The site on this target, a DUF1330 domain-containing protein from Halobacteria, posed a problem of mixed chemistry. Nonpolar helix and strand surfaces lay beside exposed glutamates, so a binder had to cover the greasy parts without stripping water from a charge and offering nothing in return. All structures and binding outcomes described here were computed, not measured.

Target: MTNEPNPDSIVRRKLLKAGAVIAGALGMLPSATASGRENETQTNETTQSEPAQSQKGYVIAVDGITDRDRFMNEYFPVAAETTVAHDGEALVISFDPTVLDGEWGHDLTVALEFPSVRAAKEWYADDALQEVREIRHETTAYSNLIVTSQYSPEDRA

Starting nanobody: QVQLVESGGGLVQAGGSLRLSCAASRSDVFLITMGWYRQAPGKQRELVADIRMMGSTNYADSVKGRFTIARDNAKNTAYLQMNSLKPEDTAVYYCNAVGLFRRNSELWGQGTQVTVSS

Predicted structure:
């Protein structure tokens, strides 16, 4: 079925726990009652089970790096560690892609896969990653990240 | 293919020291975490120590103050300095690493015997 989980991987458990800390904020329940905008869309989702595969979320990023040493030593490790903490996977990390047509002048091209667009957004909002966001901006002339969903026309998602 | 190449084990008297090394076979991969687990006969494998790319470390309580883990990111190599060794440290020590380049990319070394005699 899925990637077989490794029950002995303490690193994975620690990373999942960091993700659970984000979810732990929900334990505050200020309450469903006050928020008015209750779950209008909610009641029907219980059986709207995910299709056999979740729609993945993809982060695509390109960077024009001006200070490679600080970028790679102070920013990149945090970005990499938080990606794993949010169940993401790096599919592409390229400093020298082959240009097949047109121009591609970026110093770094990245593609990450997350279990969903929501997971990718939670990754970007991770406190540790946001703490180094300024470093990312200080070490690049531009740093563009987007998230988009897996192409899955059968799911209509 | 990325392999973890281990070295540094052996037989040592109680109170002695050993230094384990674990090197990834390629330097162009990104390893989020490197570390060691150990397993004595009849026991479950347990974490000894690990270290992240930024240098943050984690140690089992039983080795704190005696073992020190370090890594060289340029060489994708980790080192475990084991001081004040005790007979209860006798085990097979397995290098472990978690890579960034694919989902749940966990790598394991073949294991290195450490034997501490009284």
């Amino acid at each position: 079925m899925t990637n077989e989980p490794n029950p002995d991987s303490i690193v994975r458990r620690k990373l999942l726990k960091a993700g659970a800390v984000i979810a732990g904020a929900l334990g505050m329940l200020p309450s469903a009652t006050a928020s008015g905008r209750e779950n209008e869309t909610q009641t029907n989702e219980t059986t709207q089970s995910e299709p056999a595969q979740s729609q993945k979320g993809y982060v695509i990023a390109v960077d024009g790096i001006t200070d490679r040493d600080r970028f790679m030593n102070e920013y990149f490790p945090v970005a990499a560690e938080t990606t794993v903490a949010h169940d993401g996977e790096a599919l592409v990390i390229s400093f020298d892609p082959t240009v097949l047509d047109g121009e591609w002048g970026h110093d770094l091209t990245v593609a990450l896969e997350f279990p969903s667009v929501r997971a990718a957004k939670e990754w970007y909002a991770d406190d540790a990653l946001q703490e180094v966001r300024e470093i990312r901006h200080e070490t690049t002339a531009y740093s563009n990240l987007i998230v988009t969903s897996q192409y899955s026309p059968e799911d209509r998602a | 293919q990325v392999q973890l190449v281990e070295s540094g084990g052996g037989l040592v008297q109680a109170g002695g020291s050993l230094r384990l090394s674990c090197a990834a076979s390629r330097s162009d991969v990104f390893l989020i975490t490197m570390g060691w687990y150990r397993q004595a006969p009849g026991k479950q494998r347990e974490l000894v120590a690990d270290i992240r790319m930024m240098g943050s470390t984690n140690y089992a309580d039983s080795v704190k103050g005696r073992f020190t883990i370090a890594r060289d990111n340029a060489k994708n190599t980790a080192y475990l300095q084991m001081n004040s060794l005790k007979p209860e440290d006798t085990a097979v020590y397995y290098c472990n690493a978690v890579g960034l380049f694919r989902r749940n990319s966990e790598l394991w070394g073949q294991g290195t015997q450490v034997t501490v005699s009284s």

Numbering runs sequentially along each chain, without an antibody scheme. At the start, the binder's CDR1 and CDR2 loops met the target helix around Phe76 to Glu81, while CDR3 reached the strand carrying Glu89 and Ala90. Every replacement below was in the binder.

## Variant 1: Asn104Trp

Asn104, in CDR3, had no lasting contact with the target. Grafting Asn104Trp onto the starting design loosened its predicted grip. The variant could not be placed reliably, so the cause was unclear, though the bulky indole may have disturbed the loop.

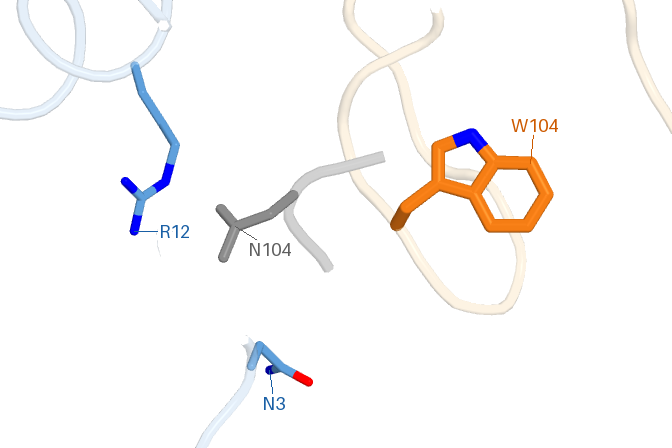
Asn104Trp overlaid on the earlier pose near target Asn3 and Arg12, with the old side chain gray, the new one orange and target residues blue. The close-ups each come from a single predicted structure, whose polar contacts are dashed; a bond that most other predictions lack is treated as absent in the text.

## Variant 2: Arg52Asn and Arg102Lys

Arg52, in CDR2, lay against target Glu81, and Arg102, in CDR3, grazed Glu89. The pair's computed effect on binding was essentially nil. In a shifted pose, Asn52 hydrogen-bonded to Glu81 and Lys102 brushed Glu89 and Ala90. A neutral amide could apparently stand in for arginine beside this glutamate.

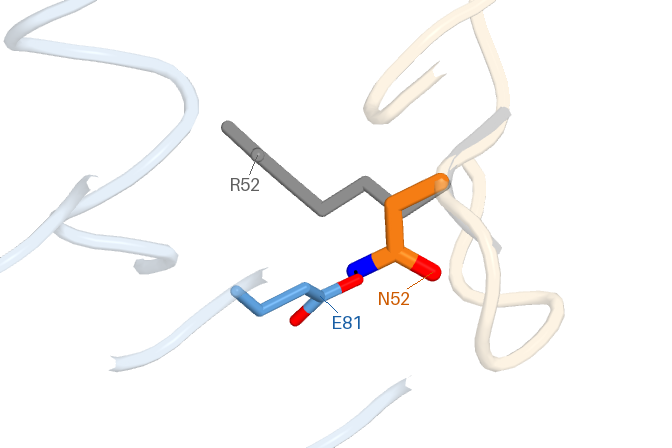
Arg52Asn beside target Glu81, with the old binder overlaid on the new pose.

## Variant 3: Phe30Leu

Phe30, in CDR1, rested against target Phe76 and Ile93. Relative to the starting design, Phe30Leu made the predicted interaction weaker. No dependable binding arrangement emerged. Leucine kept the hydrophobicity, which suggested that the ring's reach or flat face mattered.

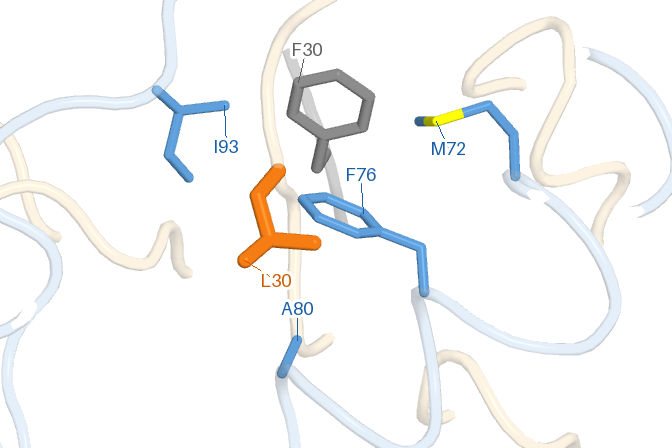
Phe30Leu with target Met72, Phe76, Ala80 and Ile93.

## Variant 4: Arg102Phe and Arg103Tyr

Both CDR3 arginines met target Glu89, Arg102 lightly and Arg103 through packing and a backbone hydrogen bond. With Arg102Phe and Arg103Tyr, the modelled interaction kept about the same strength.

Phe102 found no stable partner, and Tyr103 just reached target Val11. As the pose shifted, binder Asp72 and Asn73 picked up target Asn73, binder Leu100 traded Ala90 for Val84, and binder Met53 lost its backbone hydrogen bond to Glu81. Gains and losses probably cancelled.

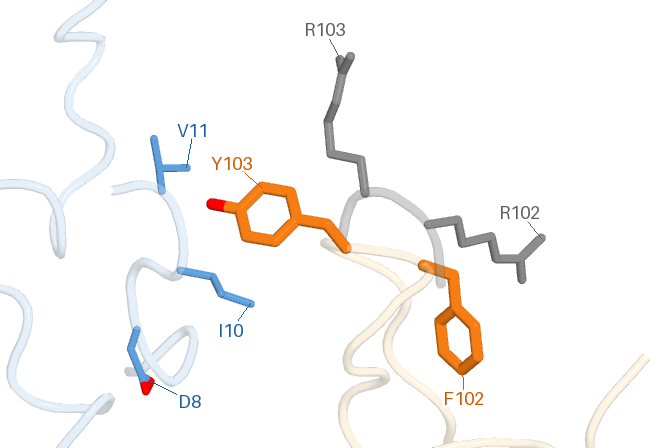
Arg102Phe and Arg103Tyr near target Asp8, Ile10 and Val11, with the old binder overlaid on the new pose.

## Variant 5: Leu100Pro and Asn104Gly

Leu100, in CDR3, nestled against target Ala80, Thr83 and Ala90, while Asn104 had no regular partner. The Leu100Pro and Asn104Gly variant was predicted to bind worse, and its position on the target was uncertain. Proline could have cost nonpolar contact and constrained the backbone, but glycine could also have loosened the loop.

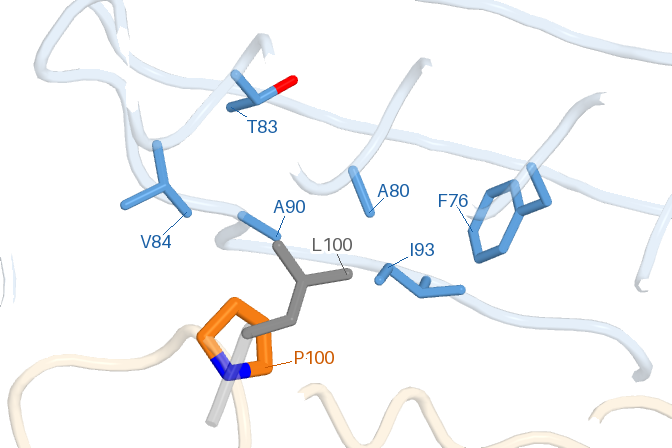
Leu100Pro with target Phe76, Ala80, Thr83, Val84, Ala90 and Ile93.

## Variant 6: Arg52Tyr

The starting design was still the best so far, with Arg52 against target Glu81. Once Arg52Tyr was introduced, the nanobody was predicted to bind about as tightly as before. Tyrosine stayed against Glu81 in a shifted pose, again suggesting that the positive charge was dispensable.

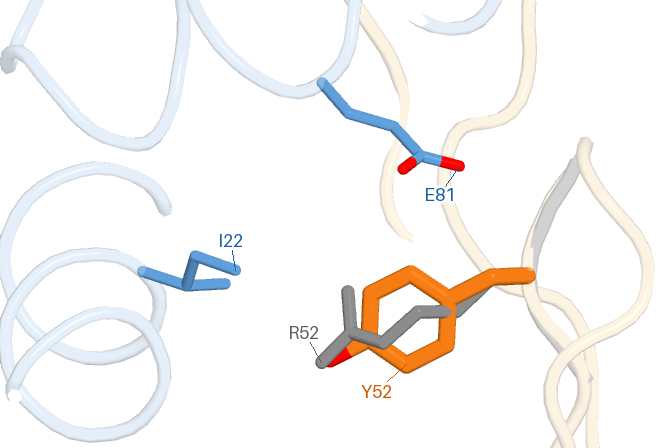
Arg52Tyr near target Ile22 and Glu81, with the old binder overlaid on the new pose.

## Variant 7: Asn104His

This variant returned to Asn104, which held nothing on the target. Grafting in Asn104His left the predicted grip about the same. The pose moved, but histidine found no lasting contact either. Being smaller and more polar than tryptophan, it was perhaps easier to accommodate.

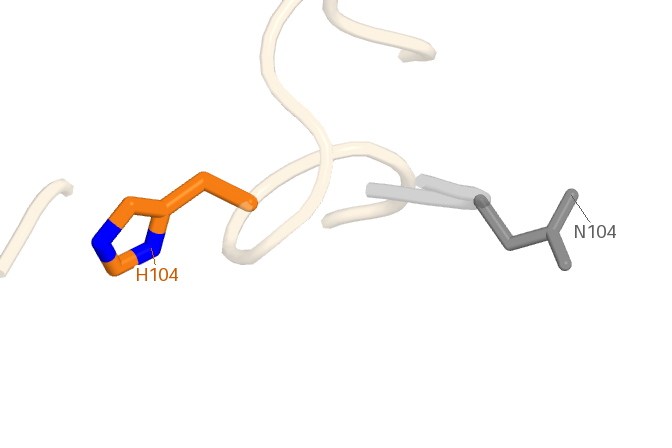
Asn104His, with the old binder overlaid on the new pose and no target residue near enough to draw.

## Variant 8: Arg102Gln

Arg102 only skimmed target Glu89. The computed effect of Arg102Gln on binding was negligible. The pose shifted and glutamine lost even that light contact, so the arginine seemed to contribute little at this stage.

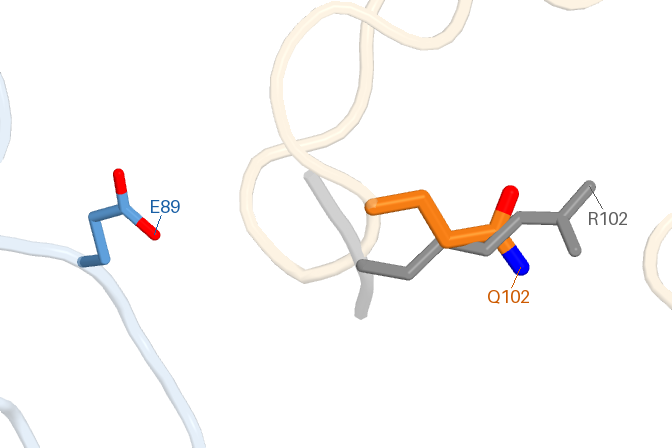
Arg102Gln with target Glu89.

## Variant 9: Leu100Arg and Asn104Ser

Leu100 covered target Ala80, Thr83 and Ala90, and Asn104 was unengaged. Relative to the best design so far, Leu100Arg with Asn104Ser made the predicted interaction weaker. The model gave no trustworthy placement. A charge would plausibly suit that largely nonpolar patch poorly, although the serine's share could not be separated.

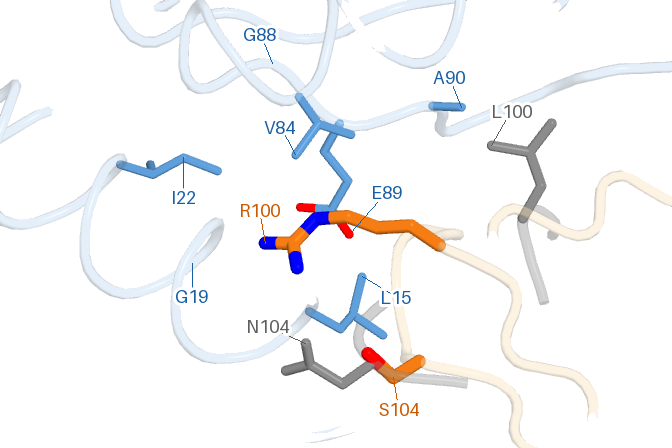
Leu100Arg and Asn104Ser with target Leu15, Gly19, Ile22, Val84, Gly88, Glu89 and Ala90.

## Variant 10: Ile32Val

Ile32, in CDR1, sat against target Ala80 and Glu81. The Ile32Val variant gained greatly in predicted strength and became the best design so far.

The binder adopted a different pose, in which Val32 kept both contacts and added Val84, a helical turn further along. Valine is isoleucine less one methylene, so the shorter side chain may have let the binder seat better against the helix. The gain probably reflected that whole rearrangement more than the added contact.

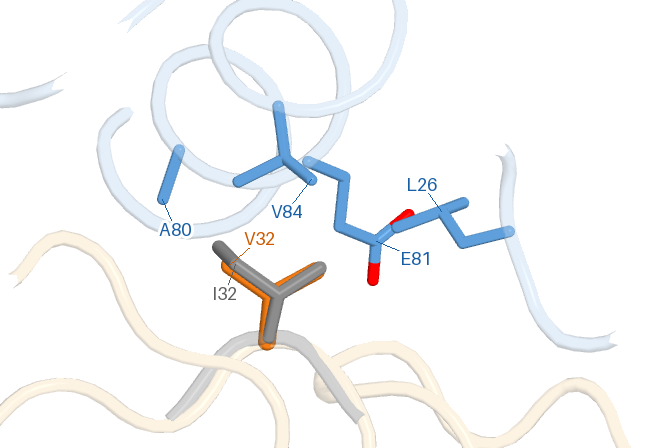
Ile32Val with target Leu26, Ala80, Glu81 and Val84, with the old binder overlaid on the new pose.

## Variant 11: Arg102Thr and Glu106Ile

In the Val32 design, Arg102 grazed target Glu89, and Glu106, also in CDR3, had no persistent contact. Predicted binding with Arg102Thr and Glu106Ile was worse. In a shifted pose, Thr102 still brushed Glu89 and Ile106 just reached Arg12. These marginal contacts did not explain the loss.

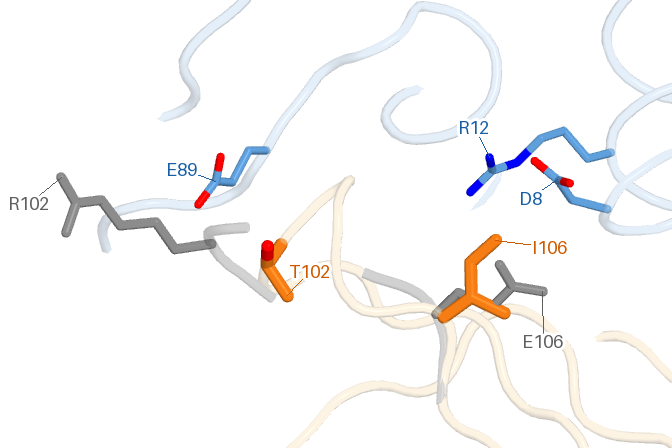
Arg102Thr and Glu106Ile near target Asp8, Arg12 and Glu89, with the old binder overlaid on the new pose.

## Variant 12: Thr33Lys and Arg52Leu

In the same design, Thr33 of CDR1 skimmed target Ala25, while Arg52 hydrogen-bonded to the Ala25 backbone and lay against Leu26 and Glu81. Once Thr33Lys and Arg52Leu were introduced, the nanobody became a tighter predicted binder, and both were carried forward.

The pose changed again. Leu52 met target Arg12, Leu15 and Glu81, and Lys33 lightly touched Leu15. Leucine could suit the aliphatic stems of those charged residues, and removing arginine may have avoided repulsion from Arg12. Neither replacement was tested alone, so the credit belonged to the pair.

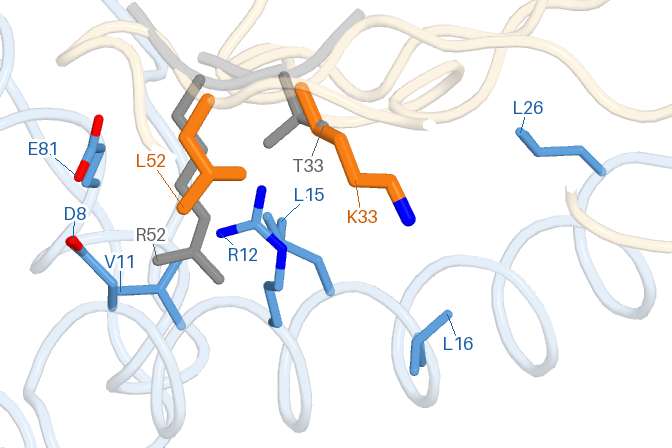
Thr33Lys and Arg52Leu with target Asp8, Val11, Arg12, Leu15, Leu16, Leu26 and Glu81.

## Variant 13: Phe101His

Phe101, in CDR3, made glancing contact with target Glu89 and Ala90. Grafting Phe101His onto the best design so far left its predicted grip about unchanged. Histidine touched the same residues just as lightly, as might be expected of a peripheral position. Phenylalanine was retained.

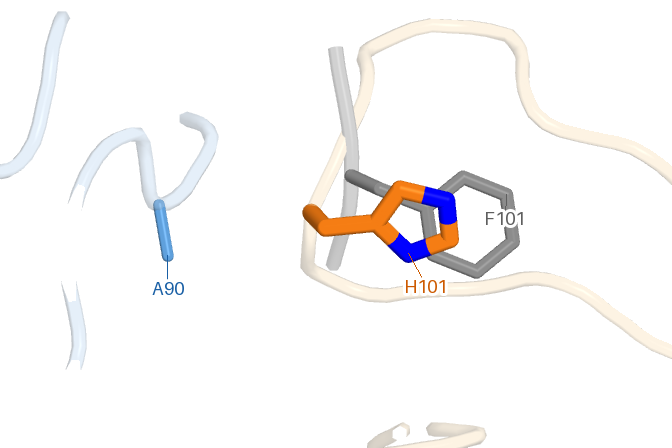
Phe101His with target Ala90.

## Variant 14: Phe30Met and Lys33Met

Phe30 now rested against target Met72, Phe76 and Ile93, and Lys33 brushed Leu15. The computed effect of Phe30Met with Lys33Met was unfavorable. The pose shifted, and Met33 sat more fully against Leu15, but Met30 kept only Phe76. Losing the ring was a plausible cause, in line with Phe30Leu, though Lys33Met may have contributed.

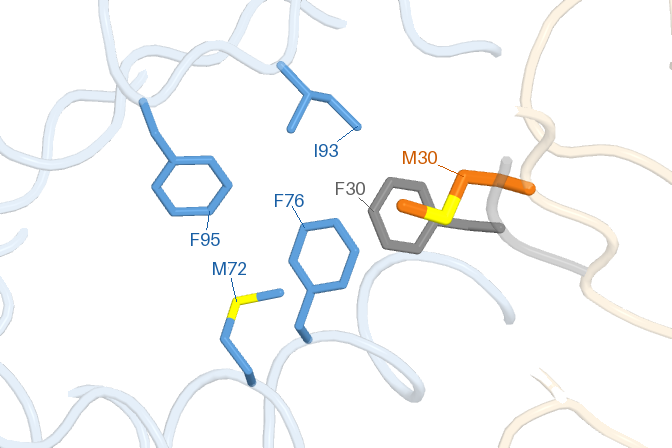
Phe30Met with target Met72, Phe76, Ile93 and Phe95.

## Variant 15: Phe30Tyr and Met54Ser

Phe30 lay against target Met72, Phe76 and Ile93. Met54, in CDR2, covered Pro77, Val78 and Glu81, with a backbone hydrogen bond to Glu81. Relative to the best design so far, Phe30Tyr with Met54Ser made the predicted interaction stronger, and both were kept.

Tyr30 held Phe76 and Ile93 but no longer Met72. Ser54 gave up methionine's packing, preserved the backbone bond and added a hydrogen bond to Glu81, while binder Met53 gained contact with Phe76. A hydroxyl is a natural partner for a carboxylate, which may explain the gain, but neither replacement was isolated.

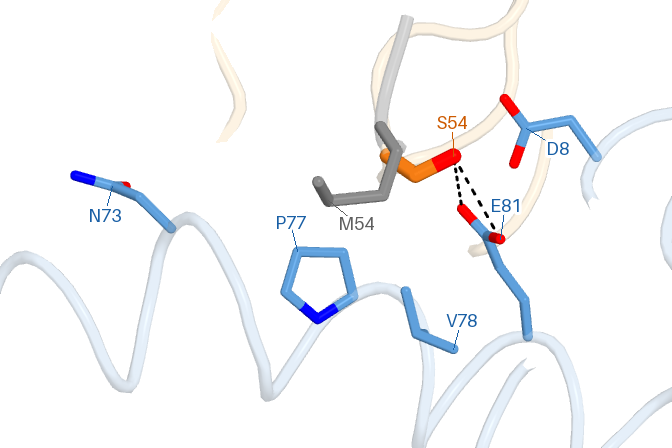
Met54Ser with target Asp8, Asn73, Pro77, Val78 and Glu81.

## What the target wants

The best design overall carried Phe30Tyr, Ile32Val, Thr33Lys, Arg52Leu and Met54Ser. It was predicted to bind far better than the start, with a confidently modelled interface.

Final nanobody: QVQLVESGGGLVQAGGSLRLSCAASRSDVYLVKMGWYRQAPGKQRELVADILMSGSTNYADSVKGRFTIARDNAKNTAYLQMNSLKPEDTAVYYCNAVGLFRRNSELWGQGTQVTVSS

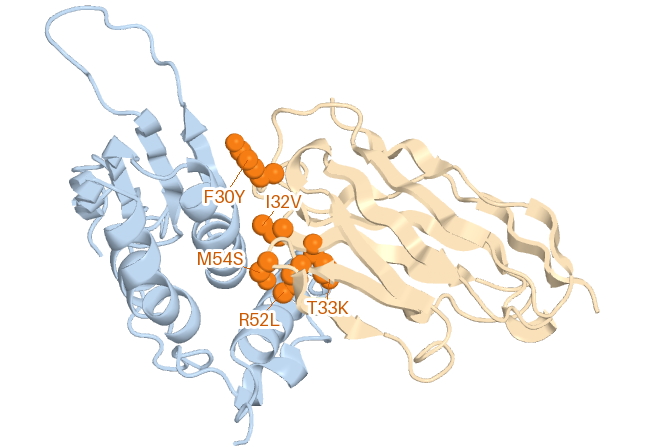
The final complex, with the target pale blue, the binder pale orange and side chains that differ from the start as orange spheres.

The predictions favored a nonpolar core on the binder: an aromatic ring at 30 against target Phe76 and Ile93, and a compact valine at 32 against Ala80, Glu81 and Val84. Binder Met53 covered Phe76, Pro77 and Ala80, while Leu100 met Ala80, Thr83 and Ala90 and formed a backbone-to-backbone hydrogen bond with Ala90.

Around that core, the target's charges had partners. Its Glu81 took hydrogen bonds from the binder's Met53 backbone and a small, polar Ser54. Its Arg12 lay against binder Leu52, favored together with Lys33, and against Asn58, and it formed a salt bridge with Asp50 and a hydrogen bond with Ser56. Binder Arg102, replaceable early on, ended in a salt bridge with target Asp87. The roles of Asp50, Met53, Ser56 and Asn58 rested on the model alone, since none was varied.

The predictions argued against losing the ring at binder position 30, restoring isoleucine at 32 or placing tryptophan at 104. Less certainly, because each came with a second replacement, they also disfavored proline or arginine in place of Leu100.